The target was FabG, the 3-oxoacyl-[acyl-carrier-protein] reductase from Pseudomonadota, with this sequence: MQQQLEGALKACLNTTQAALPDMKHYRFGRIVNIGTNLVQNPVVPYHDYTSAKAALLAFTRTSAHELGQYGININMLSGGLLQTTDASKATPMEVFELIASSTPLRKVTTPEEFADAILLFLSPFSRAVTGQNLIVDGGLVKS

The starting design was a 78-residue minibinder: RRRRRRRRFRSKAALVVALLRRLLRVRGKDLEIEVYVFTPDNPNPVPFDADVDDFAFVLIKIRRKGEPRVDFILITLI

Predicted starting complex, target first:
Amino acid sequence: MQQQLEGALKACLNTTQAALPDMKHYRFGRIVNIGTNLVQNPVVPYHDYTSAKAALLAFTRTSAHELGQYGININMLSGGLLQTTDASKATPMEVFELIASSTPLRKVTTPEEFADAILLFLSPFSRAVTGQNLIVDGGLVKS
Amino acid sequence: RRRRRRRRFRSKAALVVALLRRLLRVRGKDLEIEVYVFTPDNPNPVPFDADVDDFAFVLIKIRRKGEPRVDFILITLI
């Protein structure tokens, strides 16, 4: 339990620190941390996974506060079940259909749709957005 | 919590492929793009391979040909 949480945070910290010299040199960086909508609406008992993602959300906020002075934007994009990945093929059809019917957009988000949201945070249109968490799951979870 | 098997799941690689295809379409021509991946236990970056899903971090370096500025993008998928 504690090992998995510490390992995830340590890995994220170390990787961010390794990228800093180049981002500071060019005074430009875009960091997108992938989260989970389970942090806002836990419907399965994934205690270690959800706790690690909640810690990553906190790290997103604190690192964005510290690093914005260097032209580095740091945000979280939180997803749910993604359609048509190998991981989604392991999900029972019943669960897949339940999520779609409960989702305002009446579909499970595709990897392409999630990638489009990542592009938002890489584009000039989000240059004033940092330290934020955007949930991209078709409106299933609202916060 | 149960042990997790890692083979055959390429959901992260599929996301990266989708992102790269869109990035190339939106940013246009004359780009030099390098994509590296890392694992939590090994900080040595290796080139992205769509058939490999055992990574947690994606570093993308983008430079427009003839320009010195490099845009650095880090995506964390832990």

The binder's third strand paired with the target strand running through R30, V32 and I34. Its first helix lay against target F114, A115, I118 and L119, with acidic E112 and D116 nearby, and its second strand met target A11, C12 and T15. All structures and effects described here came from computation, and none was measured experimentally.

Each mutant was compared with the current lead, initially the starting design. Substitutions always refer to the binder.

## Mutant 1: D71M, F72Y, T76Y

In the third strand, D71 touched target F28, and F72 lay against target D22, M23 and Y26. T76 made backbone hydrogen bonds to target V32 and I34 and also bonded to N33. Replacing all three was predicted to weaken binding greatly.

M71 kept its contact, and Y72 hydrogen-bonded to target D22 but left Y26. Y76 reached target A8, C12 and L56, losing the threonine's hydrogen bonds, and the binder shifted. A bulky ring at 76 may have disrupted the strand pairing, although that substitution was not isolated.

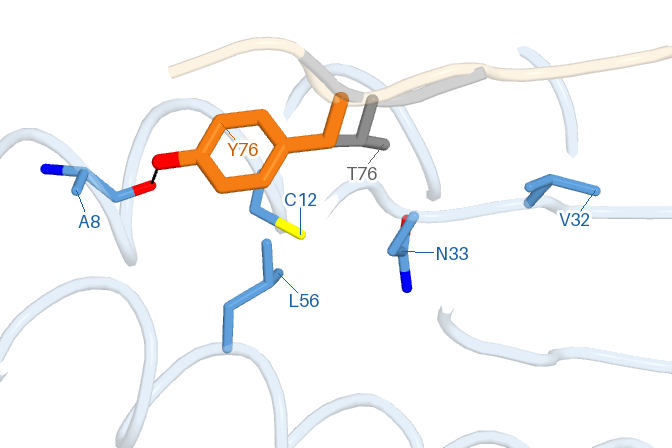
T76Y is shown with target A8, C12, V32, N33 and L56, with the old side chain gray, the new one orange and target residues blue. The close-ups each come from a single predicted structure, whose polar contacts are dashed; the text counts only contacts that most of the models share.

## Mutant 2: R10K, D71W, F72H

Loop residue R10 made a backbone hydrogen bond to target D86, while D71 and F72 sat by target F28 and D22, M23 and Y26, respectively. Predicted affinity hardly moved.

K10 had no lasting contact, but W71 and H72 kept their predecessors' partners. The loop bond appeared dispensable, and histidine's smaller ring seemed an adequate stand-in for phenylalanine.

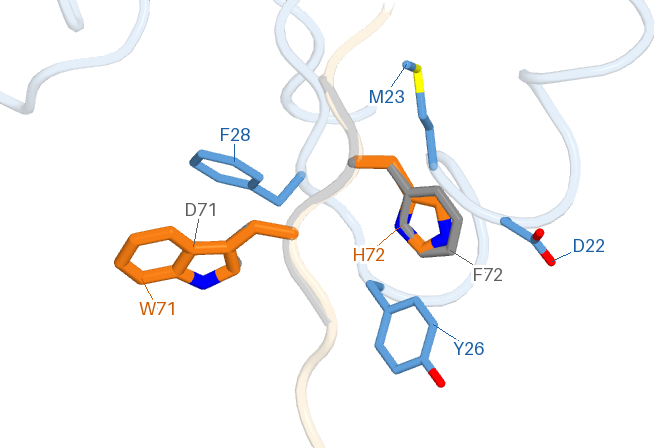
F72H and D71W are shown with target D22, M23, Y26 and F28.

## Mutant 3: R7E

R7, in the arginine-rich N-terminal loop, had no persistent partner on the target. Reversing its charge was predicted to be tolerated.

E7 was equally unengaged. Nearby binder F9 and S11 lost their contacts, suggesting that this loop contributed little.

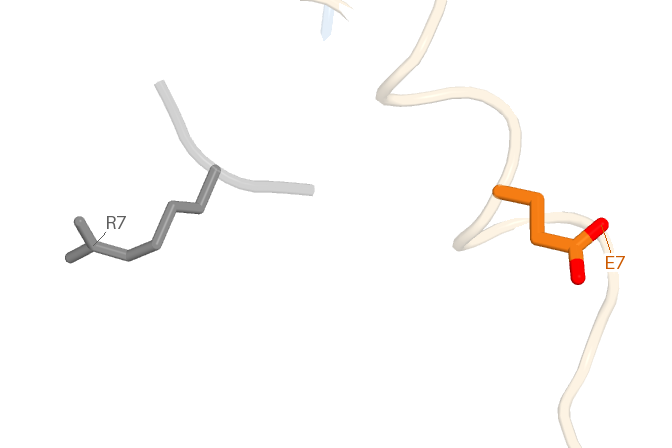
R7E is shown with the old binder laid onto the new pose and no target residue close enough to draw.

## Mutant 4: F9R, F72D, T76N

F9 rested on target D86 and A87, F72 covered target D22, M23 and Y26, and T76 bonded to the target strand. The predicted effect was neutral.

R9 only grazed target D86. D72 kept M23 but put a negative charge near target D22, perhaps offset by a new salt bridge from binder K61 to that residue. N76, small and polar like threonine, preserved the hydrogen bonds to target V32, N33 and I34.

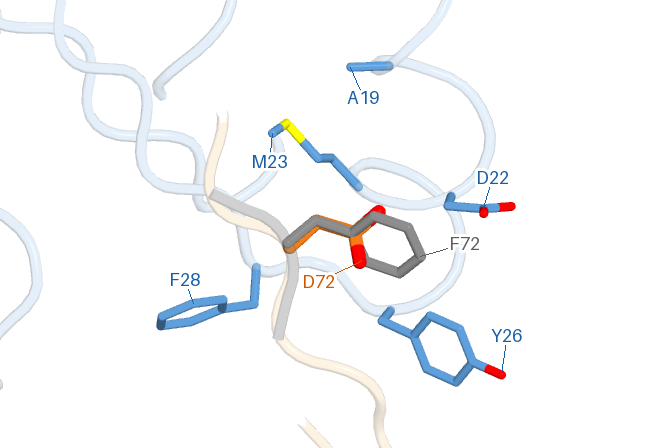
F72D is shown with target A19, D22, M23, Y26 and F28.

## Mutant 5: F9L

This substitution changed only the loop phenylalanine that touched target D86 and A87. By the model, the mutant was about as likely to bind as the current lead.

L9 settled on no target residue, so the ring's contacts had probably been worth little.

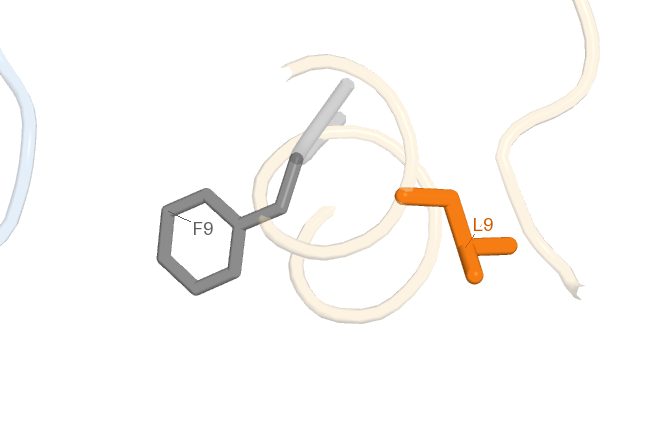
F9L is shown with the old binder laid onto the new pose and no target residue within drawing range.

## Mutant 6: I78V

The C-terminal I78 nestled against target A8 and L56 and made a backbone hydrogen bond to K53. Shortening it left predicted affinity essentially unchanged.

V78 kept the bond but lost both packing contacts, implying that this hydrophobic packing was not essential.

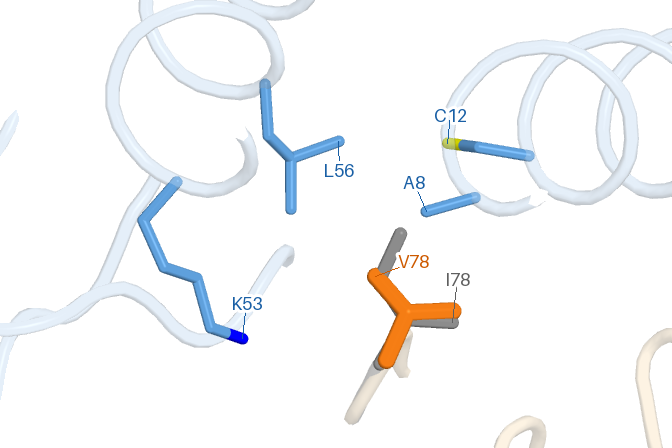
I78V is shown with target A8, C12, K53 and L56.

## Mutant 7: S11L

Loop residue S11 touched target T85. A leucine there was predicted to be tolerated.

L11 met target L82 instead, while binder F9 lost its partners. One peripheral contact seemed simply to have replaced others.

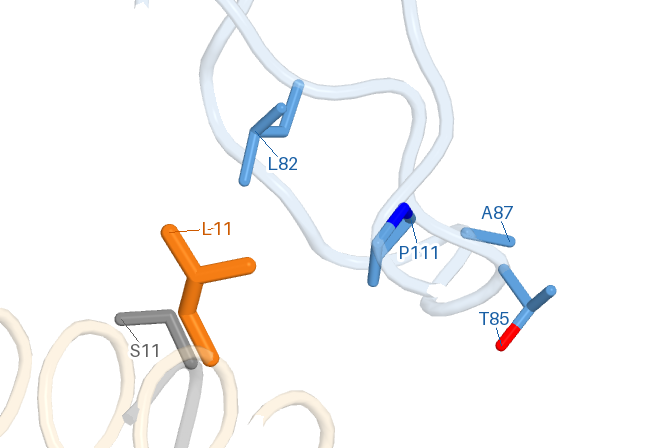
S11L is shown with target L82, T85, A87 and P111.

## Mutant 8: R27I

R27, in the loop after the first helix, hydrogen-bonded to the backbone of target L122. The predicted effect of isoleucine was negligible.

I27 could not make that side-chain bond and found no other partner. The bond may have added little because water competes well for such interactions at an interface's edge.

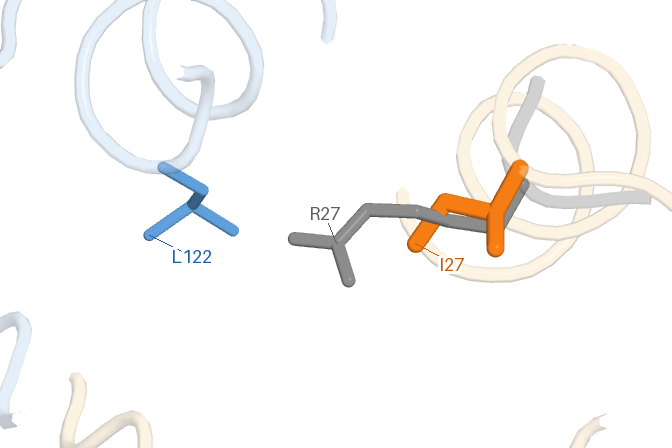
R27I is shown with target L122.

## Mutant 9: F72P

F72 lay against target D22, M23 and Y26, with its backbone bonded to R30. Proline was predicted to strengthen binding, and this mutant became the current lead.

P72 exchanged target Y26 for F28 and kept the other contacts, including the backbone bond, which proline can accept through its carbonyl. Binder K61 formed a salt bridge with target D22, and binder F38 reached target T15. The compact, rigid ring may have fitted better while leaving room for the lysine, though both added contacts had also appeared in neutral mutants.

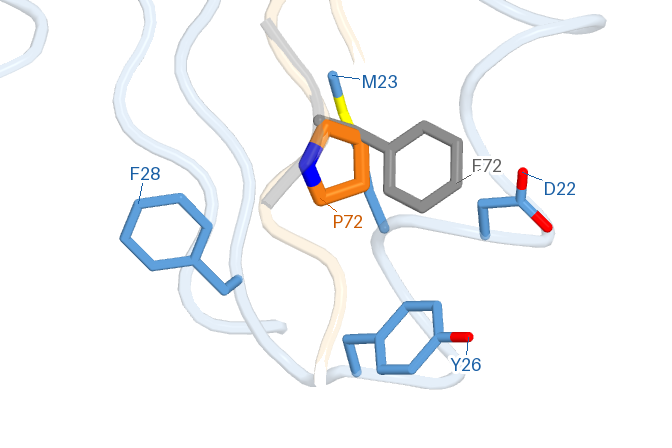
F72P is shown with target D22, M23, Y26 and F28.

## Mutant 10: R22F, R69A, I78M

In the current lead, helix residue R22 formed a salt bridge with target D116. R69 bonded to the backbone of target Y26 and touched F28, and I78 contacted target A8, K53 and L56. Predicted affinity decreased sharply.

F22 touched target L119 but could not replace the salt bridge, and A69 only brushed target Y26. M78 kept isoleucine's contacts, making the loss of one or both arginines the likelier cause.

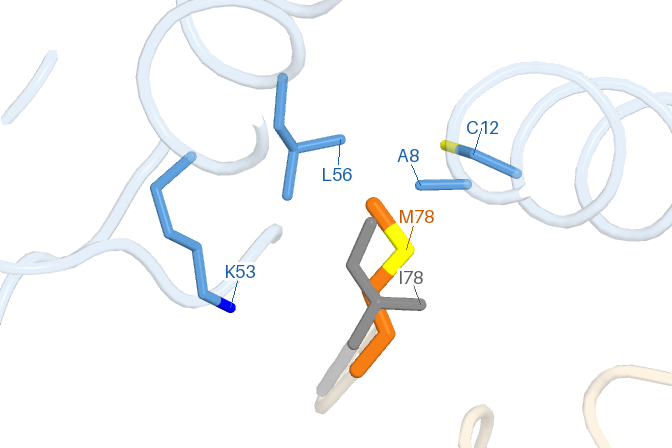
I78M is shown with target A8, C12, K53 and L56.

## Mutant 11: F9I, F57Y, D71N

F9 no longer had a stable contact, second-strand F57 lay on target A11, C12 and T15, and D71 touched target F28. The predicted effect was negative.

I9 skimmed target K89, and N71 kept F28. Y57 hydrogen-bonded to the backbone of target A11 but left C12 and T15. Its hydroxyl may have displaced the ring from that helix, though the other substitutions could have contributed.

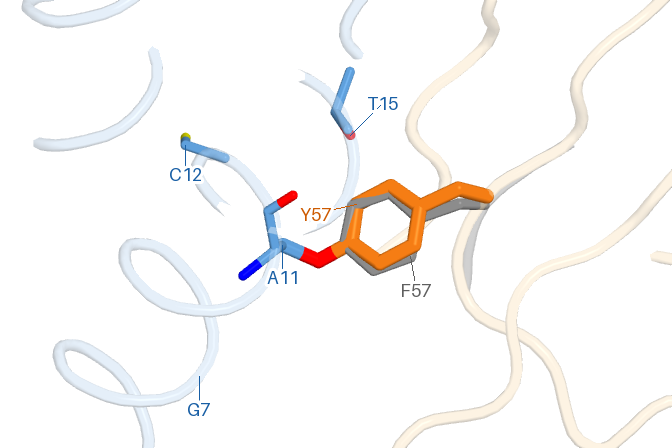
F57Y is shown with target G7, A11, C12 and T15.

## Mutant 12: F9Y, R27F, T76I

F9 was unengaged, R27 bonded to the backbone of target L122, and T76 bonded to target V32, N33 and I34. This mutant was much less likely to bind, by the model.

Y9 and F27 picked up target K89 and S123, respectively. I76 kept the backbone pairing and touched target C12, but lost the hydrogen bond to N33. Since positions 9 and 27 had accepted other changes, the missing polar group at 76 was the leading suspect.

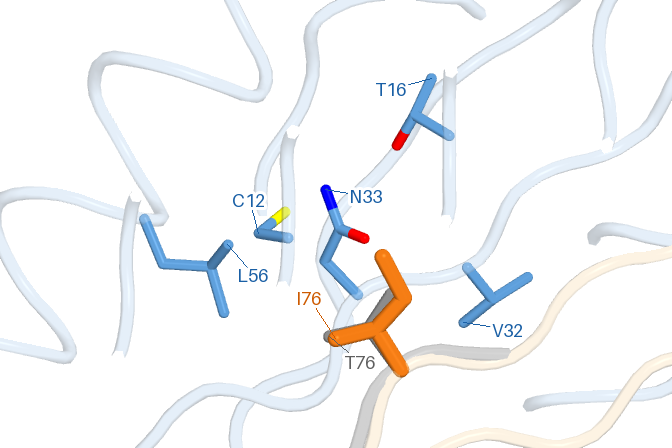
T76I is shown with target C12, T16, V32, N33 and L56.

## Mutant 13: L19D, R27A, P72Y

Helix residue L19 sat on target I118, L119 and L122. R27 bonded to target L122, and P72 touched target D22, M23 and F28. The combination was predicted to be severely damaging.

D19 left its hydrophobic patch for target A115, close to the like-charged D116. The binder shifted, and its L15 lost target F114, A115 and I118. A27 had no contact, while Y72 bonded to target D22 but gave up F28. The acid probably dislodged the helix, and the larger ring at 72 may have added to the cost.

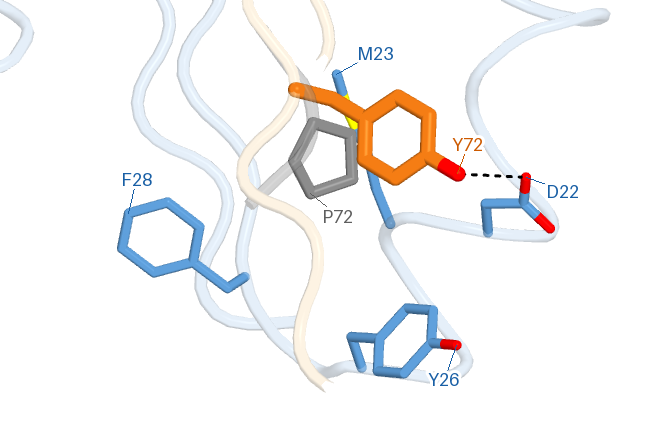
P72Y is shown with target D22, M23, Y26 and F28.

## Mutant 14: R2E

R2, near the N-terminus, made no sustained contact with the target. Predicted affinity stayed about level.

E2 made none either, another sign that individual charges in this loop mattered little.

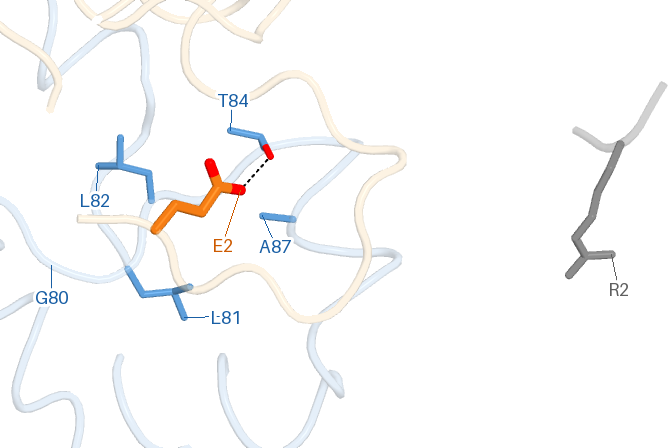
R2E is shown near target G80, L81, L82, T84 and A87, with the old binder laid onto the new pose.

## Mutant 15: R8K, F9Y, L19E

R8 grazed target K89, F9 was free, and L19 covered target I118, L119 and L122. These substitutions were predicted to weaken binding substantially.

Neither K8 nor Y9 engaged the target. E19 lay by target A115 and the like-charged E112, the binder shifted, and its L15 again lost its partners. The repeated pattern suggested that an acid at 19 suited neither the hydrophobic patch nor its acidic border.

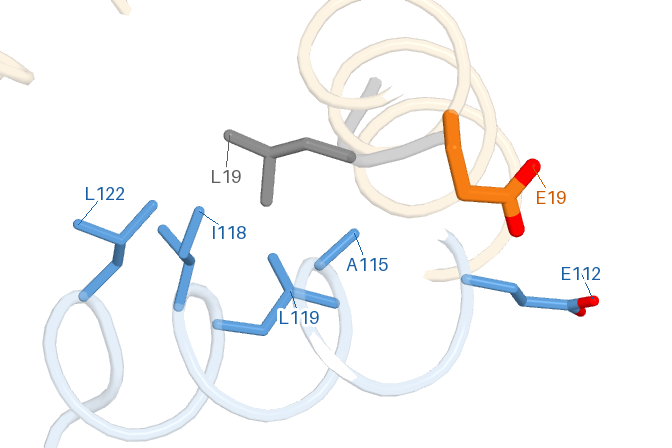
L19E is shown with target E112, A115, I118, L119 and L122.

## Mutant 16: I78M

I78 touched target A8 and L56 and bonded to K53 through its backbone. On its own, methionine was predicted to be tolerated.

M78 preserved all these contacts, which supported attributing the decline in mutant 10 to R22F, R69A or both.

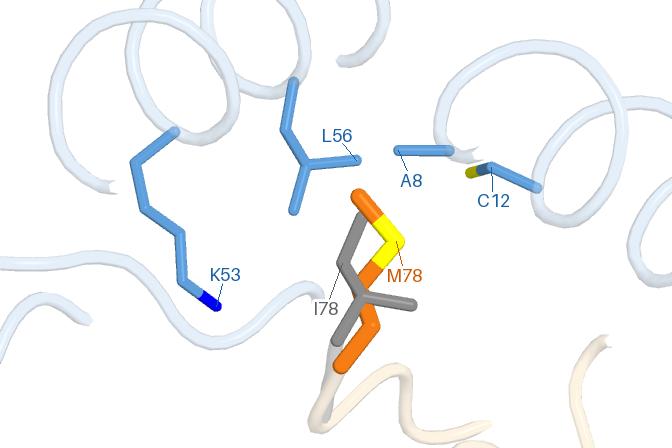
I78M is shown on its own with target A8, C12, K53 and L56.

## Mutant 17: P72W

P72 fitted against target D22, M23 and F28. The predicted effect of tryptophan was strongly negative.

W72 kept D22, M23 and the backbone bond to target R30, but lost F28. The salt bridge between binder K61 and target D22 also disappeared. The indole was probably too large for a spot where histidine, aspartate and proline had been accommodated.

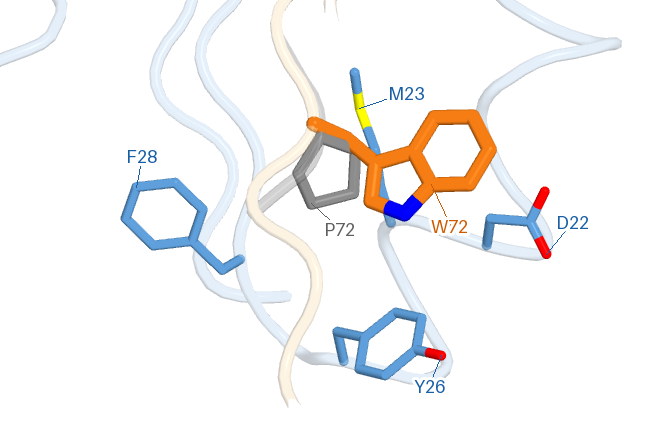
P72W is shown with target D22, M23, Y26 and F28.

## Mutant 18: F57A, R69Q, I78N

F57 lay on target A11, C12 and T15, R69 contacted target Y26 and F28, and I78 contacted target A8, K53 and L56. Predicted affinity increased, and this mutant became the current lead.

A57 retained only target T15, Q69 kept the bond to the backbone of target Y26, and N78 made just glancing contacts. Elsewhere, binder F38 reached target A18, and binder R22 regained target E112. Smaller side chains may have let the surfaces settle together, but the contacts did not clearly explain the gain, and no single substitution could be credited.

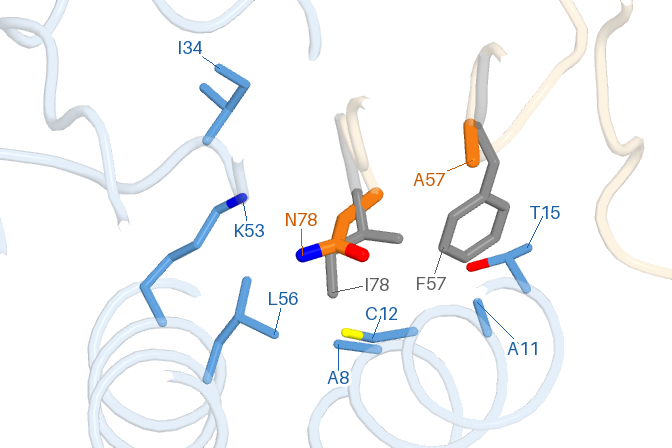
I78N and F57A are shown with target A8, A11, C12, T15, I34, K53 and L56.

## What the target wants

Mutant 18, carrying F57A, R69Q, F72P and I78N, was the best design overall, with a confidently predicted interface: RRRRRRRRFRSKAALVVALLRRLLRVRGKDLEIEVYVFTPDNPNPVPFDADVDDFAAVLIKIRRKGEPQVDPILITLN

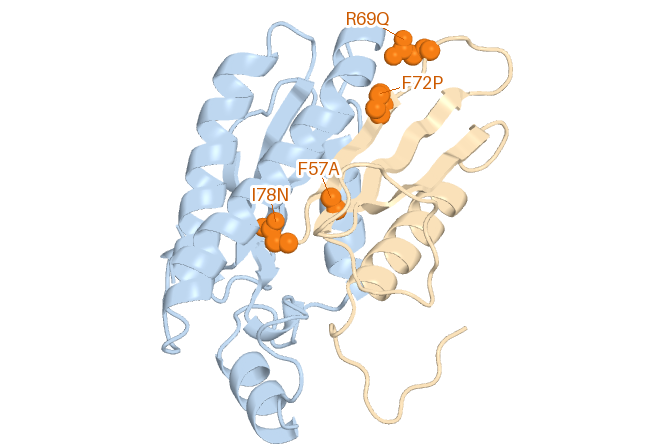
The final complex is shown with the target pale blue, the binder pale orange and the side chains that differ from the start as orange spheres.

The predictions favored a binder held by a paired strand and a helix. In the strand, binder positions 72, 74 and 76 bonded to the backbone of target R30, V32 and I34. Compact proline did best at 72, and a small polar residue able to bond to target N33 appeared to suit 76. In the helix, binder L15, L19 and L23 covered the hydrophobic patch spanning target F114 to L119.

Around this core, the favored design paired binder R22 with target D116 and binder K61 with target D22, and kept a hydrogen-bond donor at 69. Small residues sufficed at 57 and 78, and the N-terminal loop seemed to matter little. The predictions argued against tryptophan at 72 and, on evidence from combined substitutions only, against acids at 19, tyrosine at 57 or 72, tyrosine or isoleucine at 76, and removing the polar side chains at 22 and 69 together.